The target was the UPF0342 protein HPY66_3350 from Bacillota.

Target sequence: MNPYDIAHQLARTLKDSPEYKEYRELKKVVDADEEKKKIVEDFRKKQYELQTMKAMGQDIGEGEMEKLHYLYNLASMDENIKSLIRAEQRLGQLLTDIYKIIGDALKPEEQI

Starting minibinder: MSFIERLSNMLRNYRREVLEKGSAKPIPKKQFENMFKAIAMQMNAVVLHEPDPERAMRKLDQLLALADEVERIKNQ

All structures and outcomes were computed rather than measured, so each ranking is a prediction of binding drawn from a modeled interface.

The first trial, Met43Arg, ranked far higher than the starting design and became the incumbent. The methionine, in the binder's second helix, had packed against target Tyr99, and so did the arginine. The contacts alone did not explain the gain, but a long side chain with a positively charged tip plausibly suited the aromatic ring.

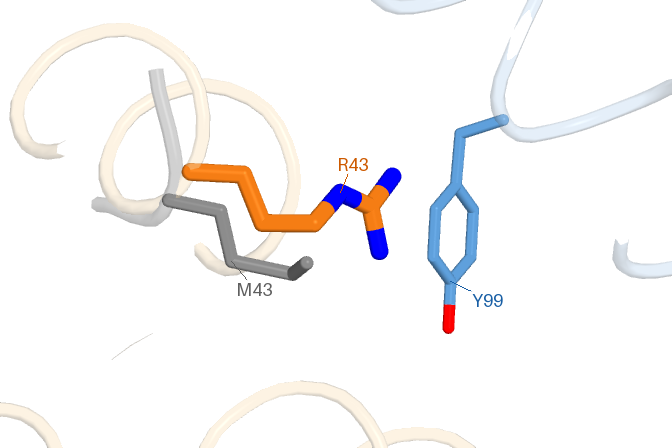
Met43Arg beside target Tyr99, with the old side chain in gray, the new one in orange and the target in blue. Only one of the repeated predictions is pictured each time, with dashes for its possible hydrogen bonds; a bond that most other predictions lack is treated as absent in the text.

Met10Glu ranked far lower than the incumbent. Both side chains lay against target Met56 from the binder's first helix, and binder His49 gained a contact with target Arg44. Contact was thus preserved, but a carboxylate was probably a poorer partner than methionine for a nonpolar side chain.

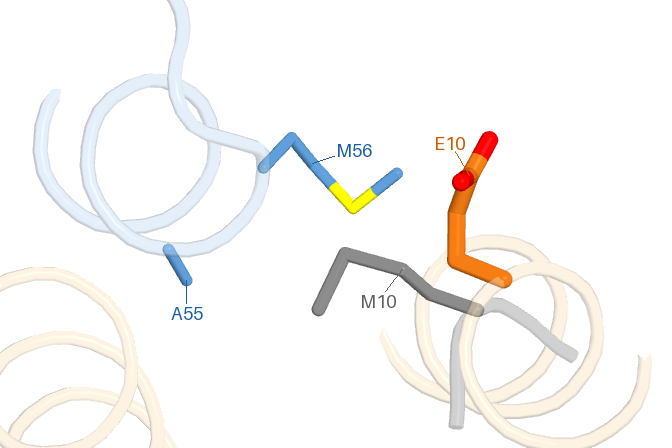
Met10Glu with target Ala55 and Met56.

Met35Phe/Arg43Glu/Val47Asn/Glu71Trp also ranked far lower, and no reliable complex was modeled. In the incumbent, Met35, Arg43 and Val47 had rested on target Ala55, Tyr99 and Leu95, respectively, while Glu71 had grazed target Lys107. Added bulk, charge reversal or lost hydrophobic contact could each have contributed.

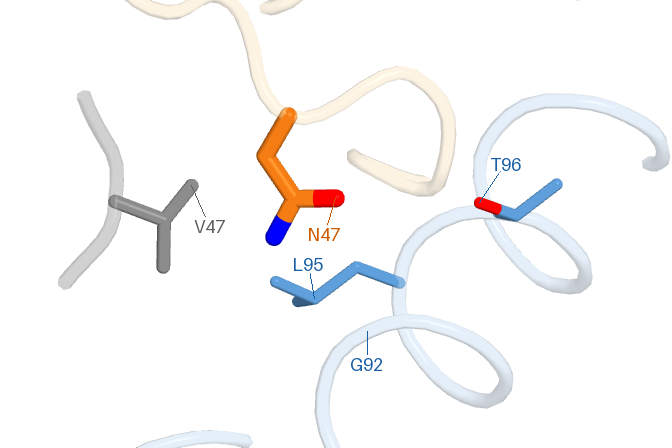
Val47Asn, with the variant superimposed on the earlier pose, near target Gly92, Leu95 and Thr96.

With Phe32Ile/Met35Ile/Lys37Ala/Arg43Phe, the design ranked lower. Binder position 32 stayed clear of the target, Ile35 still met target Ala55, and position 37 remained at the fringe of target Gln51. Phe43 kept the contact with target Tyr99 but lacked arginine's charge, a possible cost that could not be separated from the other replacements.

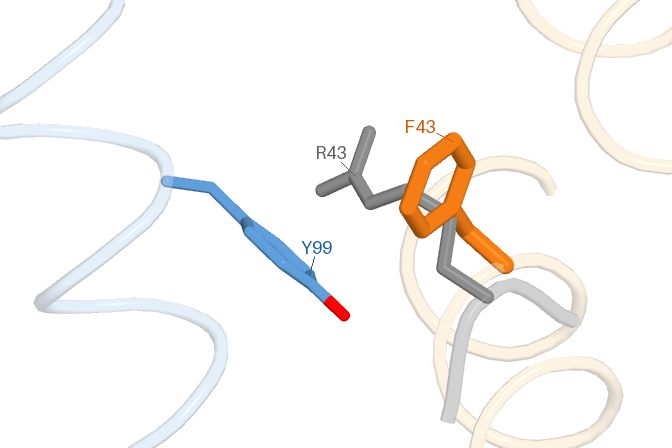
Arg43Phe beside target Tyr99.

Phe3Leu ranked far below the incumbent. The phenylalanine, near the start of the first helix, had packed against target Thr52, whereas the leucine variant had no dependable pose. Since both residues are hydrophobic, the size or flat shape of the ring appeared to matter.

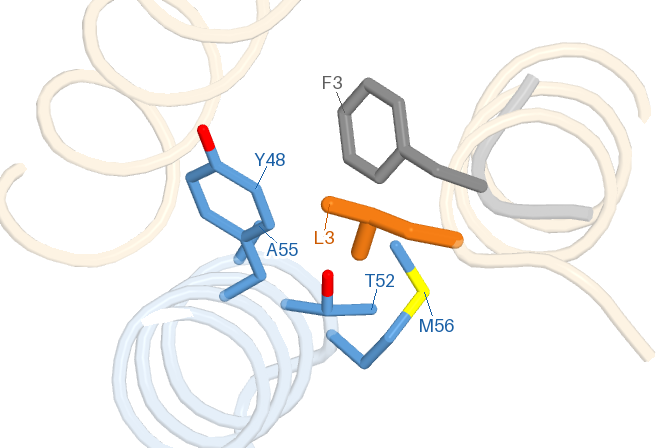
Phe3Leu, with the variant superimposed on the earlier pose, near target Tyr48, Thr52, Ala55 and Met56.

Arg43Ile likewise ranked far lower and left the binding mode uncertain. Isoleucine is short, uncharged and branched near the backbone, and it presumably could not reproduce the way arginine lay against target Tyr99.

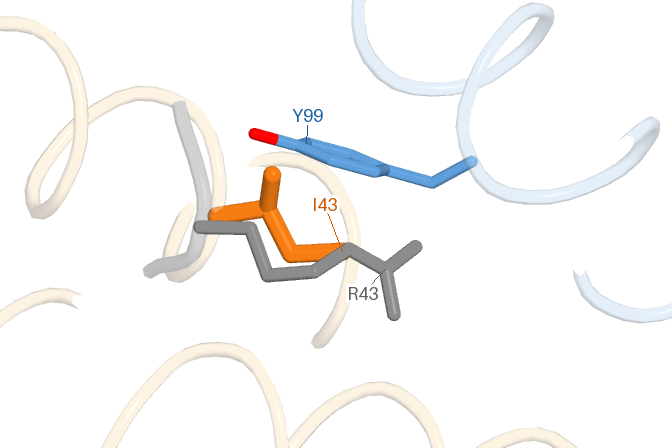
Arg43Ile beside target Tyr99.

Leu48Glu/Asn75Leu fell far down the ranking, again without a credible pose. Binder Asn75 had made no consistent contact, but Leu48 had nestled against target Tyr23, Glu88 and Leu91. Placing an acid beside another acid and two largely nonpolar side chains was the likelier cause, although it was not tested alone.

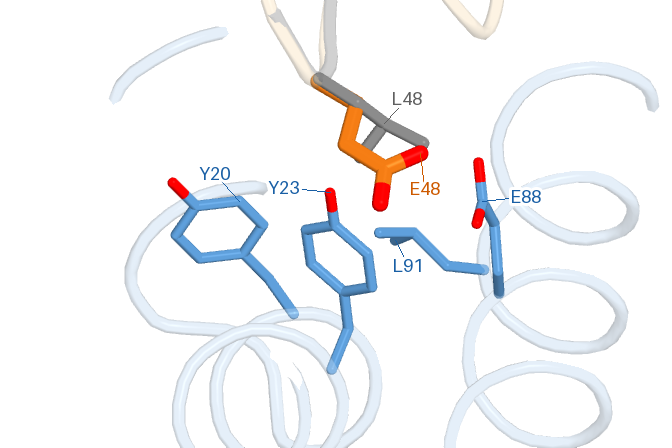
Leu48Glu, with the variant superimposed on the earlier pose, near target Tyr20, Tyr23, Glu88 and Leu91.

Pro53Arg ranked far lower. Neither residue at this third-helix position engaged the target consistently, and the only contact lost was between binder Leu48 and target Glu88. That hardly explained the drop; the proline may instead have helped to shape the binder itself.

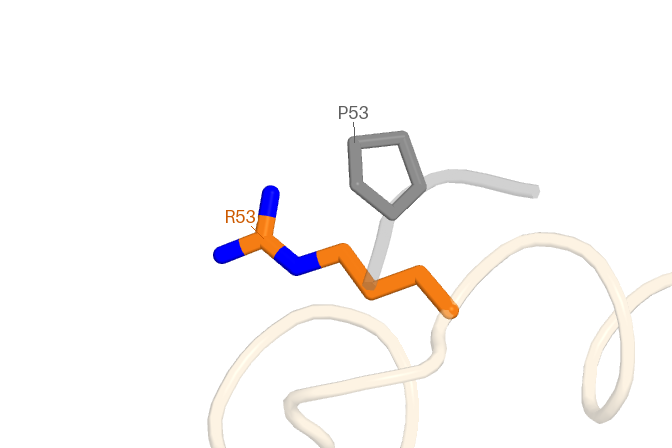
Pro53Arg, with the old binder superimposed on the new pose and no target residue close enough to draw.

Phe32Leu/Ala45Gly ranked higher, and both replacements were carried forward. Position 32 remained out of contact, and Gly45 only brushed target Tyr48, on which the alanine had packed. Elsewhere, binder His49 gained packing and a hydrogen bond with target Arg44, and binder Gln31 settled against target Ala55. Binder Met41 and Leu48 lost contact with target Gln47 and Glu88, respectively. Removing a methyl group may have let the helix seat differently, but neither replacement could be credited separately.

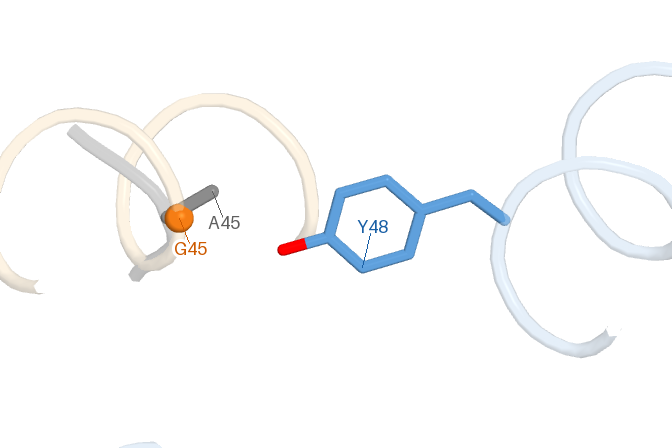
Ala45Gly beside target Tyr48.

Ala38Thr/Ala40Asn ranked far lower than the new incumbent. The two second-helix alanines had packed on target Gln51 and skimmed target Thr96, respectively, but neither larger residue held a contact. The pose shifted, undoing the binder's Gln31 packing on target Ala55 and its His49 hydrogen bond to target Arg44. At least one of these positions apparently had little room for a larger, polar side chain.

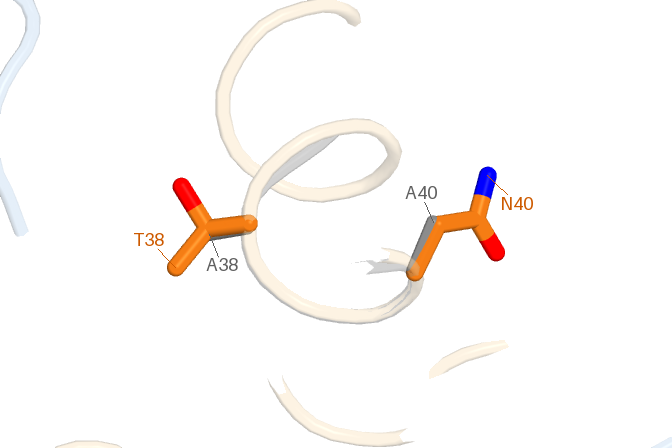
Ala38Thr/Ala40Asn, with the old binder superimposed on the new pose and no target residue close enough to draw.

Arg6Gln/Gln42Phe/Leu64Ala/Asp68Ala ranked higher and became the incumbent. Gln6 retained the arginine's contact with target Met56 without its charge, and Phe42 took over the contact with target Tyr48, offering an aromatic partner in place of an amide. Positions 64 and 68, in the third helix, made no steady contact before or after, and binder Gln31 lost its packing on target Ala55. Less polar packing at positions 6 and 42 was a plausible source of the gain, which this trial could not apportion.

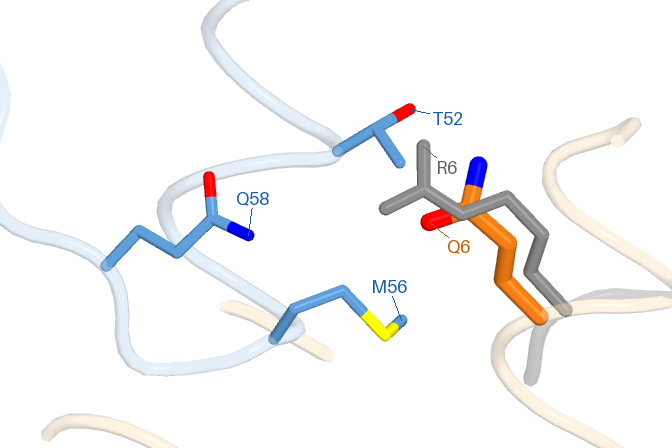
Arg6Gln with target Thr52, Met56 and Gln58.

Met10Ile ranked far lower. The pose moved, and instead of packing on target Met56, the isoleucine merely grazed target Ile112. Binder Leu7 also left target Met56, Arg43 left target Tyr99, and Asn44 lost its hydrogen bond to the backbone of target Gly92. Together with the glutamate result, this suggested that position 10 needed a side chain both nonpolar and unbranched.

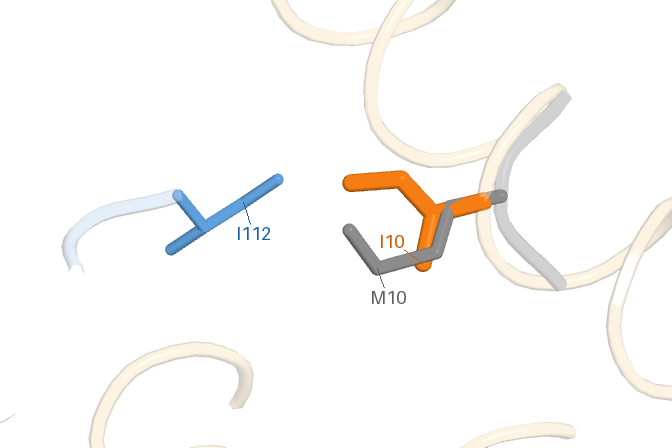
Met10Ile, with the old binder superimposed on the new pose, near target Ile112.

Tested alone, Arg43Glu ranked far lower. No reliable pose remained in which to assess the former contact with target Tyr99. The result fitted a preference for positive charge beside that ring and showed that this replacement could be damaging without the three that had accompanied it earlier.

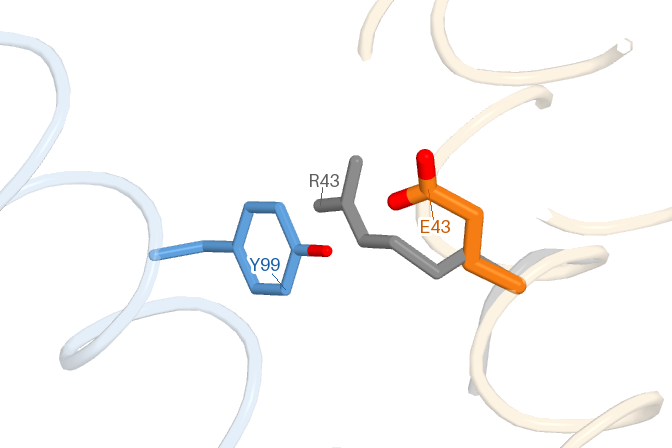
Arg43Glu, with the variant superimposed on the earlier pose, beside target Tyr99.

Gln6Asn/Leu7Met/Asn44Asp/Glu71Ile ranked far lower and gave no trustworthy complex. Binder Gln6 and Leu7 had both rested on target Met56, and Glu71 had been peripheral to target Lys107. Binder Asn44 had packed on target Gly92 and Leu95 while hydrogen bonding to Thr96 and the Gly92 backbone. Aspartate cannot donate a side-chain hydrogen bond to a backbone carbonyl, making it a reasonable suspect, though not an isolated one.

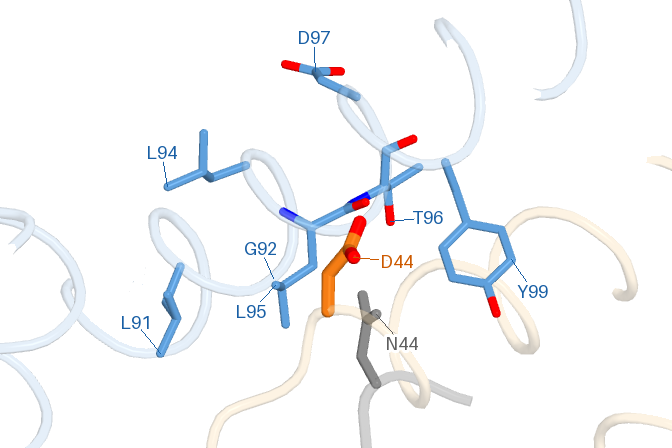
Asn44Asp, with the variant superimposed on the earlier pose, near target Leu91, Gly92, Leu94, Leu95, Thr96, Asp97 and Tyr99.

For Asn34Tyr/Ala38Gln/Arg43Ser/Asn44Gln, the ranking was far lower, and the binder adopted a different pose. Tyr34 hydrogen bonded to the backbone of target Gly103 and packed on target Lys107, whereas the asparagine had engaged target Gln51 and Lys54. Gln38 left target Gln51 and just reached target Asp104. Ser43 and Gln44 held no steady contacts, so the new interactions evidently did not compensate for those lost around target Gly92 and Tyr99.

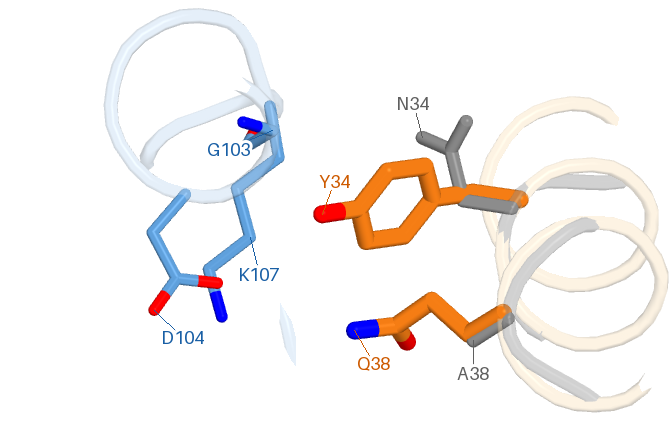
Asn34Tyr and Ala38Gln, with the old binder superimposed on the new pose, near target Gly103, Asp104 and Lys107.

Met10Tyr/Lys37Met/Asn44Leu/Leu48Arg ranked far lower. Tyr10 still met target Met56, and position 37 stayed marginal to target Gln51. Leu44 packed on target Leu91 but gave up the asparagine's hydrogen bonds. Arg48 kept the contact with target Tyr23 and formed a salt bridge and a backbone hydrogen bond with target Glu88, yet it left target Leu91 and approached the like charge of target Arg44. The new ion pair apparently could not offset the combined costs.

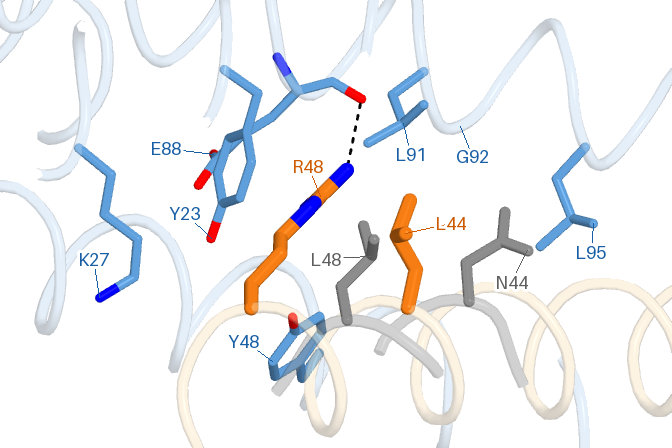
Leu48Arg and Asn44Leu with target Tyr23, Lys27, Tyr48, Glu88, Leu91, Gly92 and Leu95.

The reversion Gln6Arg ranked far lower. The binder took up another pose, in which the arginine brushed target Ile112 rather than packing on target Met56. This isolated a preference for glutamine in the incumbent. Because arginine had packed on target Met56 in earlier designs, the preference probably depended on the accompanying replacements.

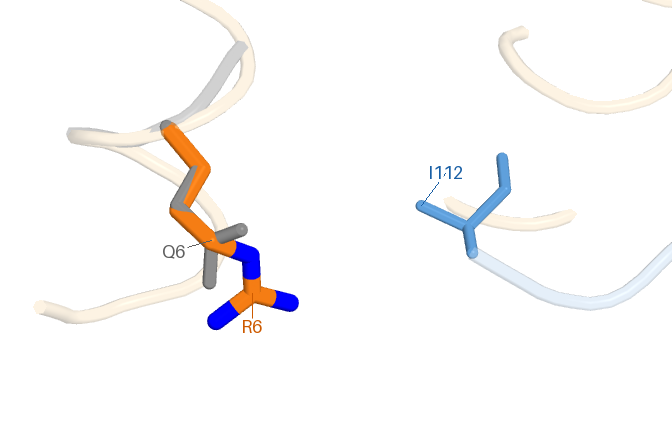
Gln6Arg, with the old binder superimposed on the new pose, near target Ile112.

Glu71Asn ranked far lower and also changed the pose. The third-helix glutamate had made only glancing contact with target Lys107, and the asparagine made no lasting contact. Lost charge attraction or a less stable helix might have contributed, but so slight a contact did not explain so large a drop.

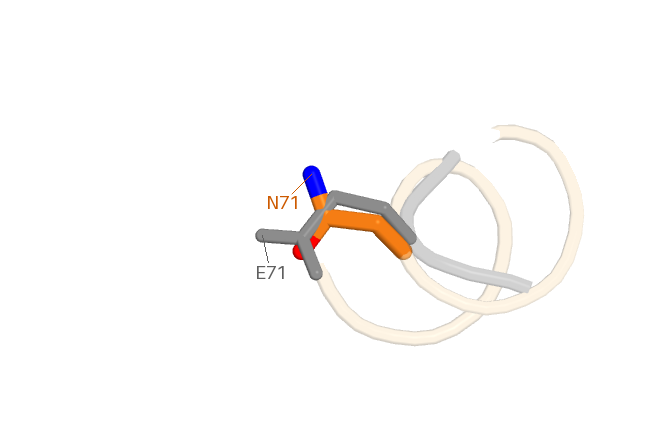
Glu71Asn, with the old binder superimposed on the new pose and no target residue close enough to draw.

The best design overall carried Arg6Gln/Phe32Leu/Gln42Phe/Met43Arg/Leu64Ala/Asp68Ala together with Ala45Gly. It ranked far higher than the starting design, and its interface was predicted with confidence.

Final sequence: MSFIEQLSNMLRNYRREVLEKGSAKPIPKKQLENMFKAIAMFRNGVVLHEPDPERAMRKLDQLAALAAEVERIKNQ

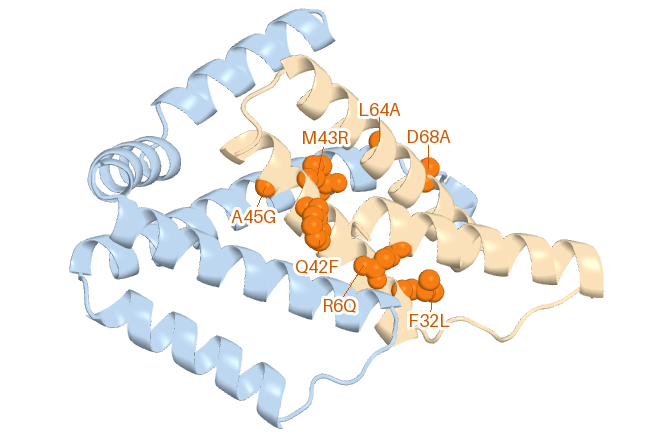
The final complex, with the target in pale blue, the binder in pale orange and the side chains that differ from the start as orange spheres.

The predictions favored an interface carried by the binder's first two helices. Around target Thr52 and Met56, they favored aromatic Phe3, neutral Gln6, and hydrophobic Leu7 and Met10. Along target Tyr48 to Ala55, the preferred design presented Asn34, Met35, a small Ala38, Met41 and aromatic Phe42, with glycine at position 45, although none of these was tested alone. The clearest single gain came from the long, positively charged Arg43 against target Tyr99. Nearby, the models favored binder Asn44 for hydrogen bonds to target Gly92 and Thr96, and nonpolar Leu48 against target Tyr23 and Leu91, while binder His49 added hydrogen bonds to target Arg44 and Glu88.

The predictions disfavored acidic or branched residues at binder positions 10 and 43, leucine at position 3, and a return to arginine at position 6. Combinations that enlarged Ala38, replaced Asn44 or put a charge at position 48 also ranked far lower. They further favored retaining Pro53 and Glu71, even though these binder residues made little or no contact with the target.